Client: My starting design is a nanobody against a glycosyltransferase from Escherichia coli, possibly just one domain of it. How does it sit?

Target: MINKTIIFDERPAASVASSFHVAYGIDKNFLFFFFFSITSVLLHNNDVSFVFHVFIDDIPEADIQRLSQLAKSYHTCIQIHLVNCERLK

Starting design: QVQLQESGGGLVQAGGSLRLSCAASGNISSIYAMGWYRQAPGKERELVAGINDDRSAKYADSVKGRFTISRDNAKNTVYLQMNSLKPEDTAVYYCAVLATTRDDPETLPLYWGQGTQVTVSS

Structure prediction before any mutation:
């Protein structure tokens, strides 16, 4: 089901235990919209700590690096879960 | 530093059209994605539309079928064609850019414009 998980955790240590977890299932062609979408969440909930879970079957290396920088920029946690894609979704 | 120059806002009658433009310039290597947010008075800033460097686009449900985002990669400019405008589209519209920096092309800083007012009268 999940083959590999990549974690970028840039949260302050004090906020780790109280984080809300949010999950997204997306394909690689819409990663840019995920970036914009979580920005809206963070802007409206600036006092809340989040862990963002991305479930995706294939992700380019450049997009992995973009998610790393997104976590750094917003002091949040992003976990990338590489999953097996069923033939018929 | 990235500078975003927005234009095309204004006052329009319900059912009318406007086209917003946003040009990005400054100290960047390339632009990955560009988009538009909007904020009505007393409301949350919400994502309206985004477009990546291969011109794949995504829209908020509230604007699908009425708004079209496009980009000119040579000019680092994004456009929002807004048709069939409604009074509830009244907001300040903000350009947003995801861009690489010169020193680290894998970084993806987020830049914001100053916003442009769109007012739709009934």

Consultant: All structures and outcomes here are computed predictions, judged at the interface, not measurements. Numbering runs sequentially along each chain, not by an antibody scheme.

The binder covers a phenylalanine-rich patch, target F30, F32, F33, F35 and F36. It uses Y32 and A33 from CDR1, N52 and K58 from CDR2, L98, L108 and L110 from CDR3, and framework Y37 and L47. Its framework also reaches target L43 and H44.

Client: The first trial is Y32E with G50V. Binder Y32 rests against target F32 and R66, while G50 in CDR2 grazes target F32 and F33. Assume both are introduced. Is binding predicted to drop?

Consultant: Yes, it's predicted to drop sharply, with no reliable pose. Losing an aromatic ring or crowding position 50 could each be responsible. The starting sequence remains the working design.

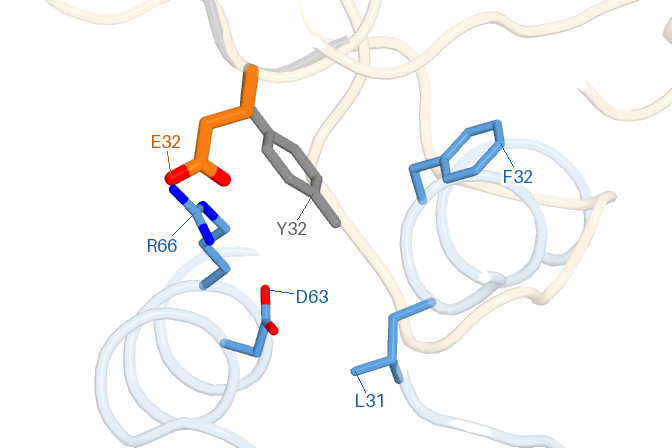
Y32E overlaid on the earlier pose near target F32 and R66, with the old side chain gray, the new one orange and target residues blue. Here and below, any dashes link polar atoms that lie close in one sampled model; the text counts only contacts that most of the models share.

Client: Binder Y59 in CDR2 only brushes target F33, as T107 in CDR3 does target Q69. Would a variant with Y59N and T107V lose grip?

Consultant: Yes, its predicted grip loosens greatly, and no convincing placement emerges. Such faint contacts don't explain the loss.

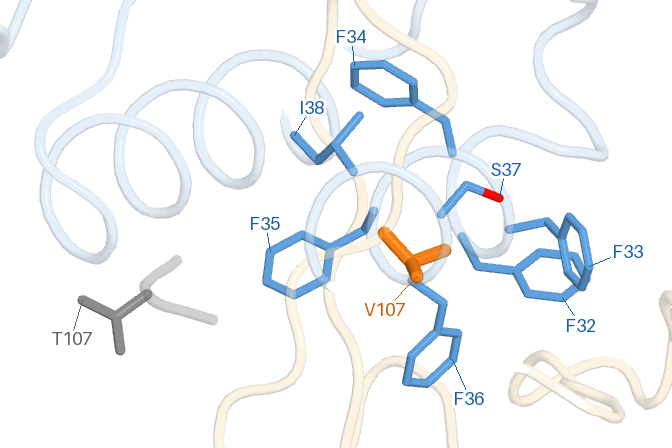
T107V overlaid on the earlier pose, with target F32 through I38.

Client: Y59M changes that same tyrosine, and L108V shortens a leucine lying against target F35 and R66. Would the pair help or hurt?

Consultant: Hurt, badly, in the prediction, leaving no dependable pose. Valine may reach too little of the target, or Y59 may support the binder's own loop.

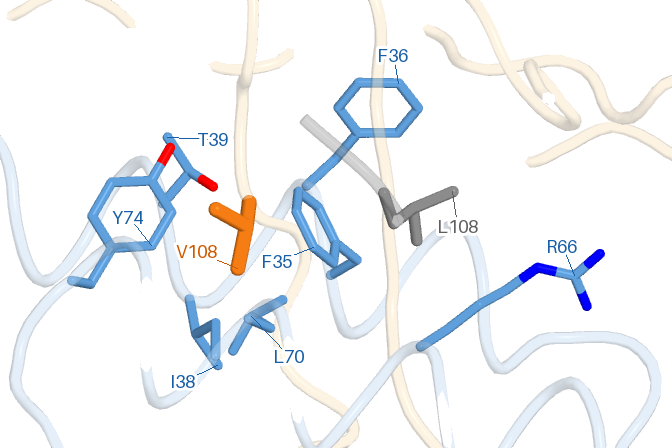
L108V overlaid on the earlier pose near target F35, R66 and L70.

Client: Assume S56R and Y59K are introduced in CDR2, where S56 skims target N29 and F32, and Y59 skims target F33. Is binding predicted to drop?

Consultant: Yes, steeply, again without a credible pose. Added charge may suit this greasy patch poorly. Each Y59 replacement accompanies a large loss, though never as a lone mutation.

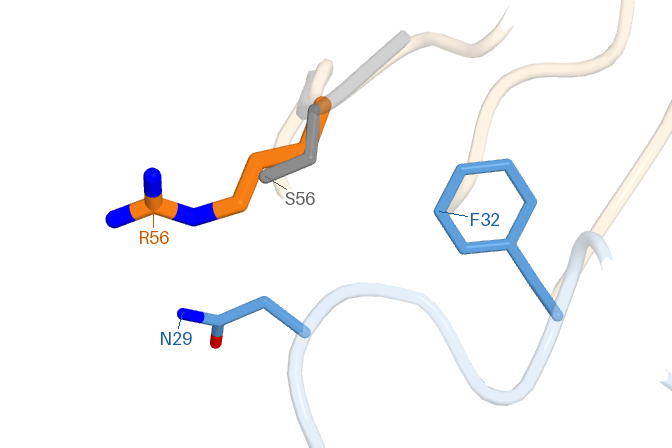
S56R overlaid on the earlier pose beside target N29 and F32.

Client: Binder E106 in CDR3 hardly meets target Q69. Would the E106G variant lose grip?

Consultant: No, its predicted grip stays about the same. Glycine only grazes target Q69 and K72, so the glutamate probably contributes little in this pose. The mutation isn't kept.

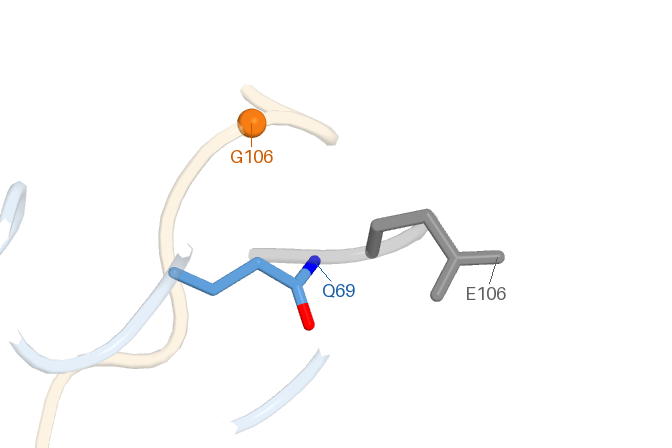
E106G near target Q69, with the old binder overlaid on the new pose.

Client: Would G50K with K58L help or hurt? Binder G50 is just within reach of target F32 and F33, and K58 lies against target F30 and F33.

Consultant: They're predicted to hurt severely, and the binder has no clear placement. Lysine at 50 plausibly forces bulk and charge against the phenylalanines, but this trial doesn't separate the mutations.

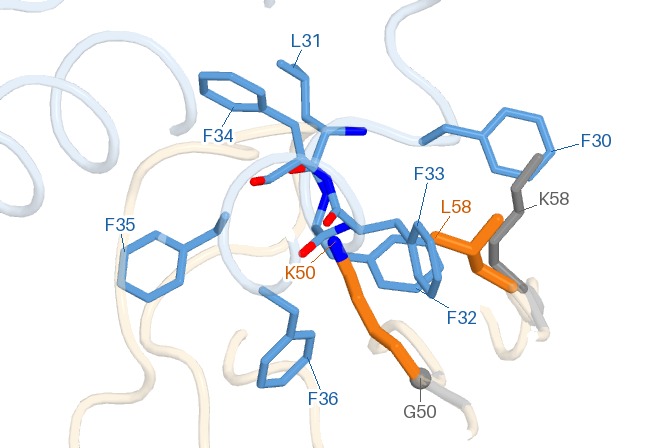
K58L and G50K overlaid on the earlier pose, with target F30 through F36.

Client: Assume Y32F and L98K are introduced. Binder Y32 contacts target F32 and R66, while L98 nestles against target F35 and F36. Is binding predicted to drop?

Consultant: Yes, it's predicted to plunge, with no trustworthy pose. Burying lysine among aromatic rings is probably costly, and the missing tyrosine hydroxyl may matter too.

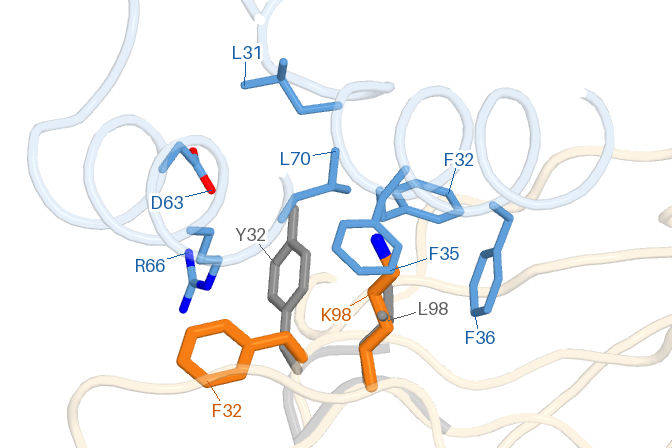
Y32F and L98K overlaid on the earlier pose near target F32, F35, F36 and R66.

Client: Y32S removes the ring lying on target F32 and R66, and G50Y adds one where glycine brushes target F32 and F33. Would that variant lose grip?

Consultant: Yes, its modelled grip loosens greatly, and its placement is uncertain. The pair may leave a gap at one site and overfill the other.

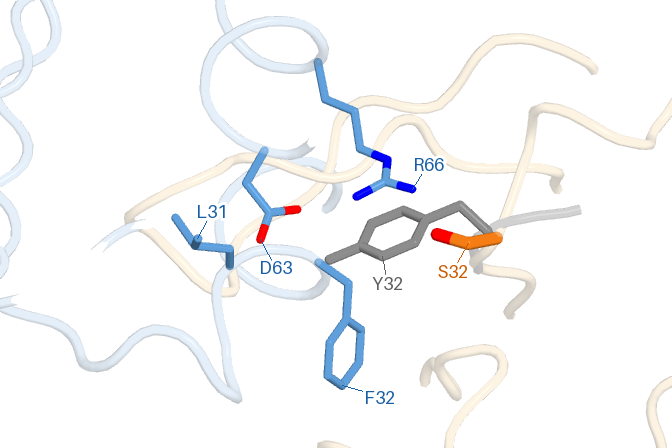
Y32S overlaid on the earlier pose near target F32 and R66.

Client: Would K58V alone help or hurt, replacing the lysine against target F30 and F33?

Consultant: Neither, really, as predicted. Valine keeps those neighbors and adds target F32, so the charge seems dispensable. The working design is still the starting one.

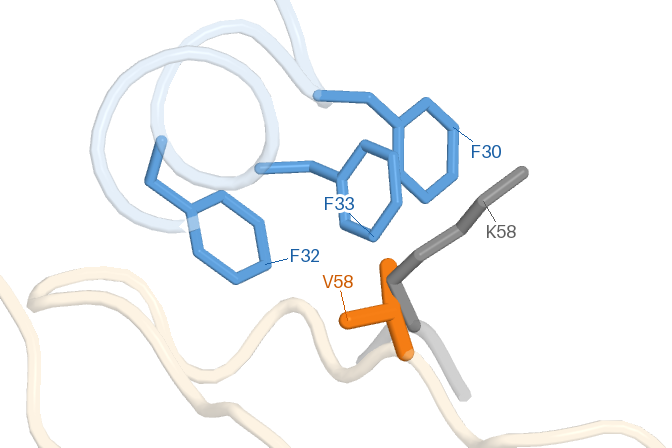
K58V beside target F30, F32 and F33.

Client: Assume S56Y and K58I are introduced, where serine skims target N29 and F32 and lysine leans on target F30 and F33. Is binding predicted to drop?

Consultant: No, it's predicted to rise, and both join the working design. Y56 hydrogen-bonds to target N29 and rests against it and F30, while I58 meets target F30, F32 and F33. They probably cover the aromatic patch more fully. Valine at 58 makes similar contacts without a gain, which hints at the tyrosine, but neither mutation is isolated.

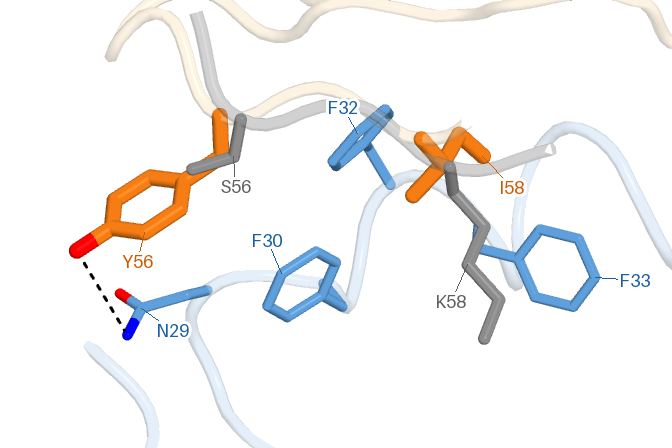
K58I and S56Y with target N29, F30, F32 and F33.

Client: Binder Y32 now hydrogen-bonds to the backbone of target F32 and contacts target F32, F35 and R66. Binder L108 touches target F35, R66 and Q69, and its backbone bonds to target S73. Would Y32F with L108R lose grip?

Consultant: Yes, its predicted grip loosens greatly, and the pose shifts. The new phenylalanine keeps target F35 and R66 but loses target F32, and arginine finds no stable partner. Binder D53 and E106 lose salt bridges to target R66 and K72, and binder T100 its hydrogen bond to target Q69. Either mutation might trigger this.

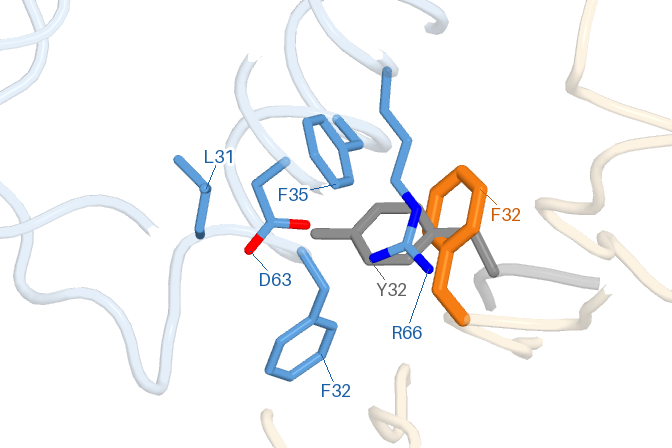
Y32F with target F32, F35 and R66.

Client: Would T107F with L108R help or hurt? Binder T107 sits against target K72 and S73, next to that same leucine.

Consultant: Hurt, heavily, by prediction. F107 merely brushes target S73, and R108 holds nothing steadily. Hydrogen bonds to target Q69 and the salt bridge to target K72 disappear. Arginine may be unwelcome near the target's positive R66 and K72.

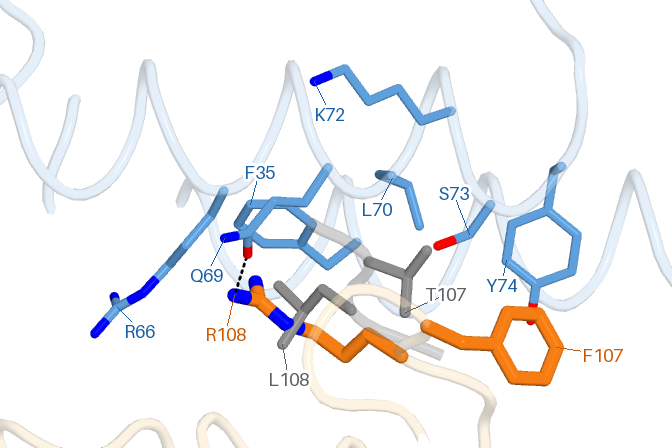
L108R and T107F with target R66, Q69, K72 and S73.

Client: Assume L98W and L108I are introduced. Binder L98 contacts target F35 and F36, and L108 contacts target F35, R66, Q69 and S73. Is binding predicted to drop?

Consultant: No, it's predicted to rise, so the working design takes both. W98 keeps target F35 and F36 and reaches target L70 and Y74. I108 lies against target Q69 and L70, retaining the backbone bond to S73. Wider hydrophobic coverage may outweigh the contacts lost between binder L47 and target F33, and binder L110 and target F36. Neither mutation can take sole credit.

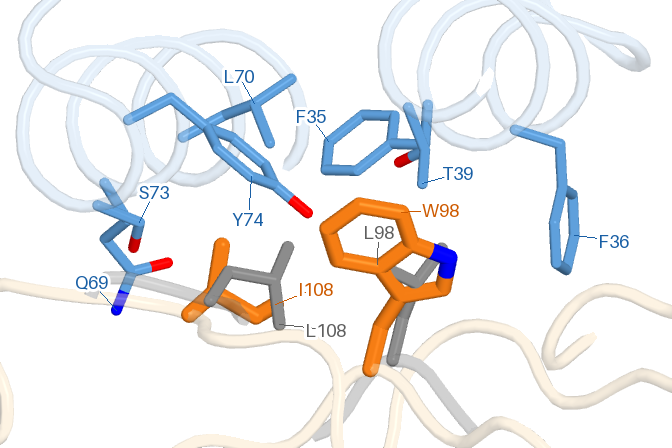
L108I and L98W with target F35, F36, Q69, L70 and Y74.

Client: Binder G35 in CDR1 grazes target F36, and G50 now grazes target F32 and F36. Would a variant with G35T and G50S lose grip?

Consultant: Yes, its computed grip is far looser. Both new side chains touch target F36, but binder A33 loses that contact, and binder Y32 and N52 lose their hydrogen bonds to the target backbone. The glycines may leave room for the target's ring to settle in.

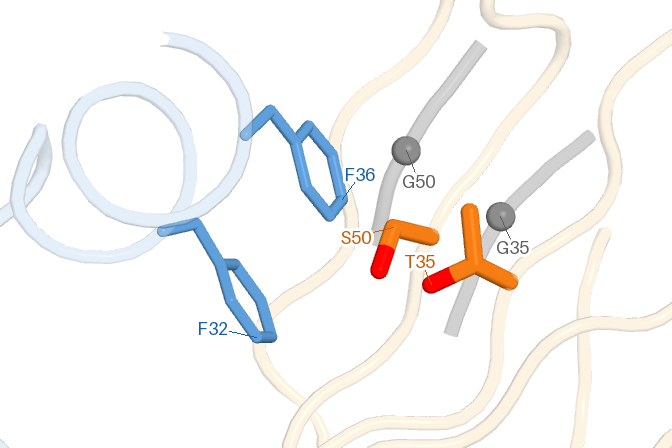
G50S and G35T beside target F32 and F36.

Client: Would G50R alone help or hurt, given that glycine's slight contact with target F32 and F36?

Consultant: It's predicted to hurt greatly, leaving no reliable pose. Every replacement tried at 50, small or large, accompanies a heavy loss, which suggests a lack of space.

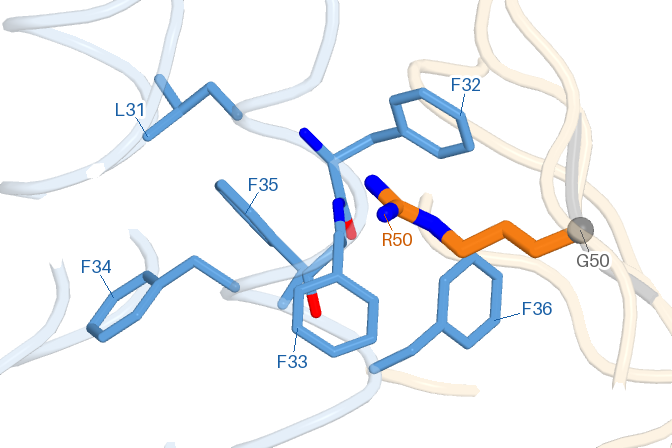
G50R overlaid on the earlier pose, with target L31 through F36.

Client: Assume W98F is introduced, replacing the tryptophan that spans target F35, F36, L70 and Y74. Is binding predicted to drop?

Consultant: No, it's predicted to rise, and F98 enters the working design. It contacts just target F35 and F36. The backbone of binder R45 regains a hydrogen bond to target H44, while binder T100 loses one to target Q69. The contacts don't readily explain the gain, though a smaller ring may seat more comfortably.

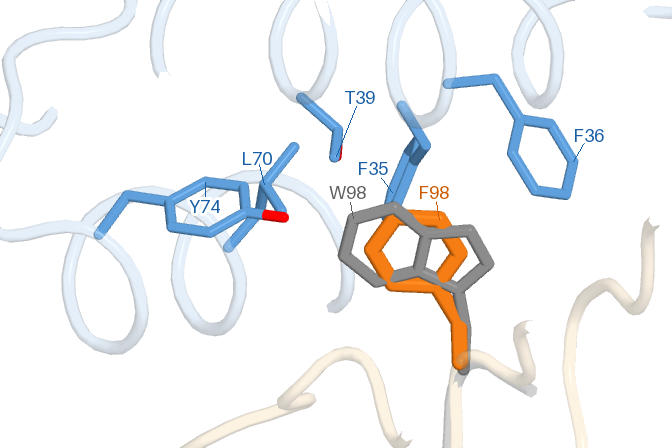
W98F with target F35, F36, L70 and Y74.

Client: Would Y32F with I108R lose grip? Binder Y32 still bonds to the backbone of target F32, and I108 meets target Q69, L70 and S73.

Consultant: Yes, its predicted grip loosens. Without the hydroxyl, the bond to target F32 goes, and R108 only skims target S73. Binder P109 gains contacts with target Q69, L70 and S73, apparently too little to offset losses that include the salt bridge to target R66.

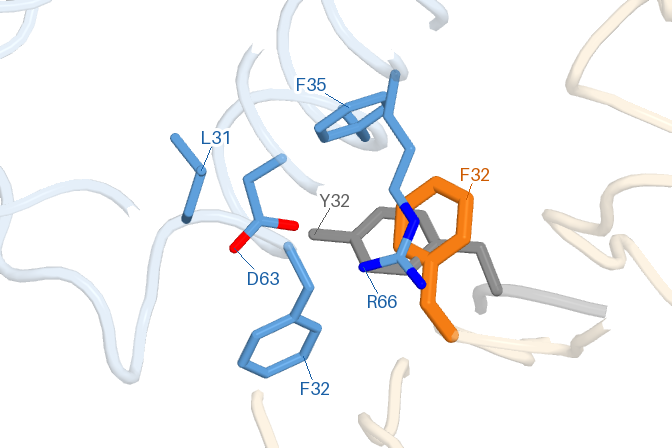
Y32F among target L31, F32, F35, D63 and R66.

Client: Would T107F with I108R help or hurt? The threonine rests on target K72 and S73, the isoleucine on target Q69 and L70.

Consultant: Hurt, according to the prediction. F107 reaches target F35, R66 and Q69, but R108 has no lasting contact. Binder D53 loses its salt bridge to target R66, and binder P105 its backbone bond to target Q69. The loop seems to rearrange at a net cost.

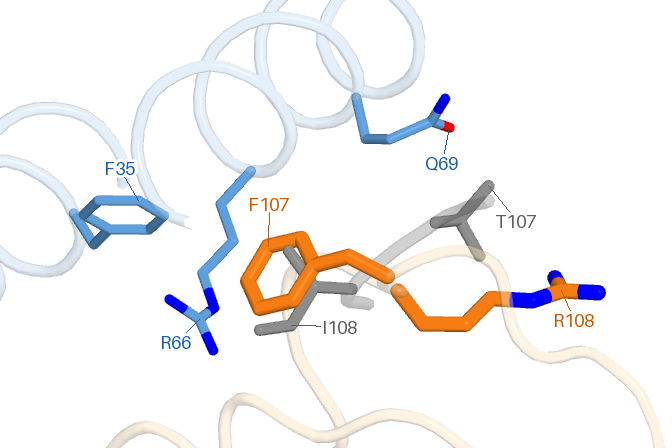
T107F and I108R near target F35, R66 and Q69, with the old binder overlaid on the new pose.

Client: Assume I108R alone replaces that isoleucine against target Q69 and L70. Is binding predicted to drop?

Consultant: Yes, it's predicted to drop. Arginine scarcely reaches target S73, and the same D53 and P105 bonds vanish. This mutation is therefore enough for a loss, probably because a long, charged side chain suits this partly hydrophobic site near target R66 poorly. The separate effects of Y32F and T107F remain unknown.

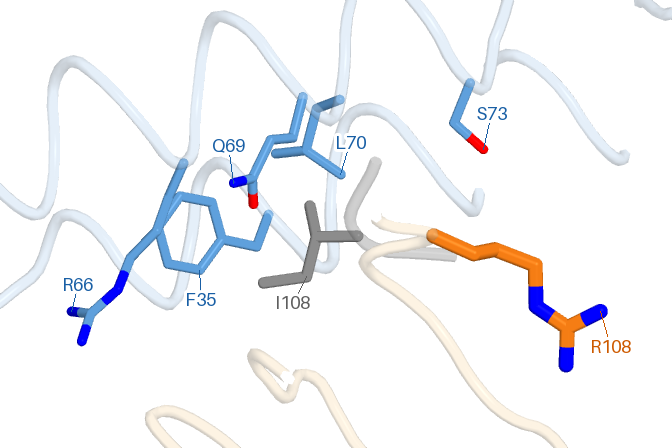
I108R with target R66, Q69, L70 and S73.

Client: Which design comes out best overall?

Consultant: The one carrying S56Y, K58I, L98F and L108I. Its predicted binding is far better than the starting design's, and its interface is modelled with confidence.

Final design: QVQLQESGGGLVQAGGSLRLSCAASGNISSIYAMGWYRQAPGKERELVAGINDDRYAIYADSVKGRFTISRDNAKNTVYLQMNSLKPEDTAVYYCAVFATTRDDPETIPLYWGQGTQVTVSS

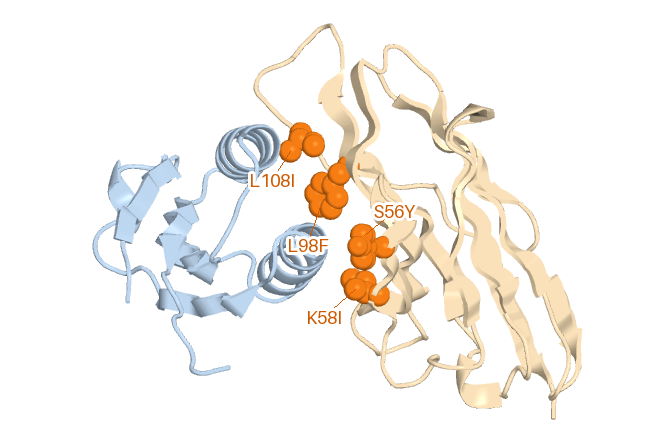
The whole final complex, with the target pale blue, the binder pale orange and side chains that differ from the start as orange spheres.

Client: So what does this target want from a binder?

Consultant: The predictions favor close, nonpolar cover of its phenylalanines. That means aromatic Y56 together with branched I58 over target F30, F32 and F33, and a ring at binder 98 against target F35 and F36, with phenylalanine preferred to tryptophan. At binder 108 they favor an aliphatic side chain beside target Q69 and L70.

They also favor keeping binder Y32 and Y37, which combine ring contacts with hydrogen bonds to the target backbone. Around that core, binder D53 and E106 pair with target R66 and K72, although E106 appears dispensable in the starting pose.

The things to avoid are arginine at binder 108 and added bulk at G50. On weaker evidence, from paired mutations only, the predictions also discourage replacing binder G35 or Y59, or putting lysine at 98. Extra contact seems worthwhile only when the rest of the binder can still sit snugly on the patch.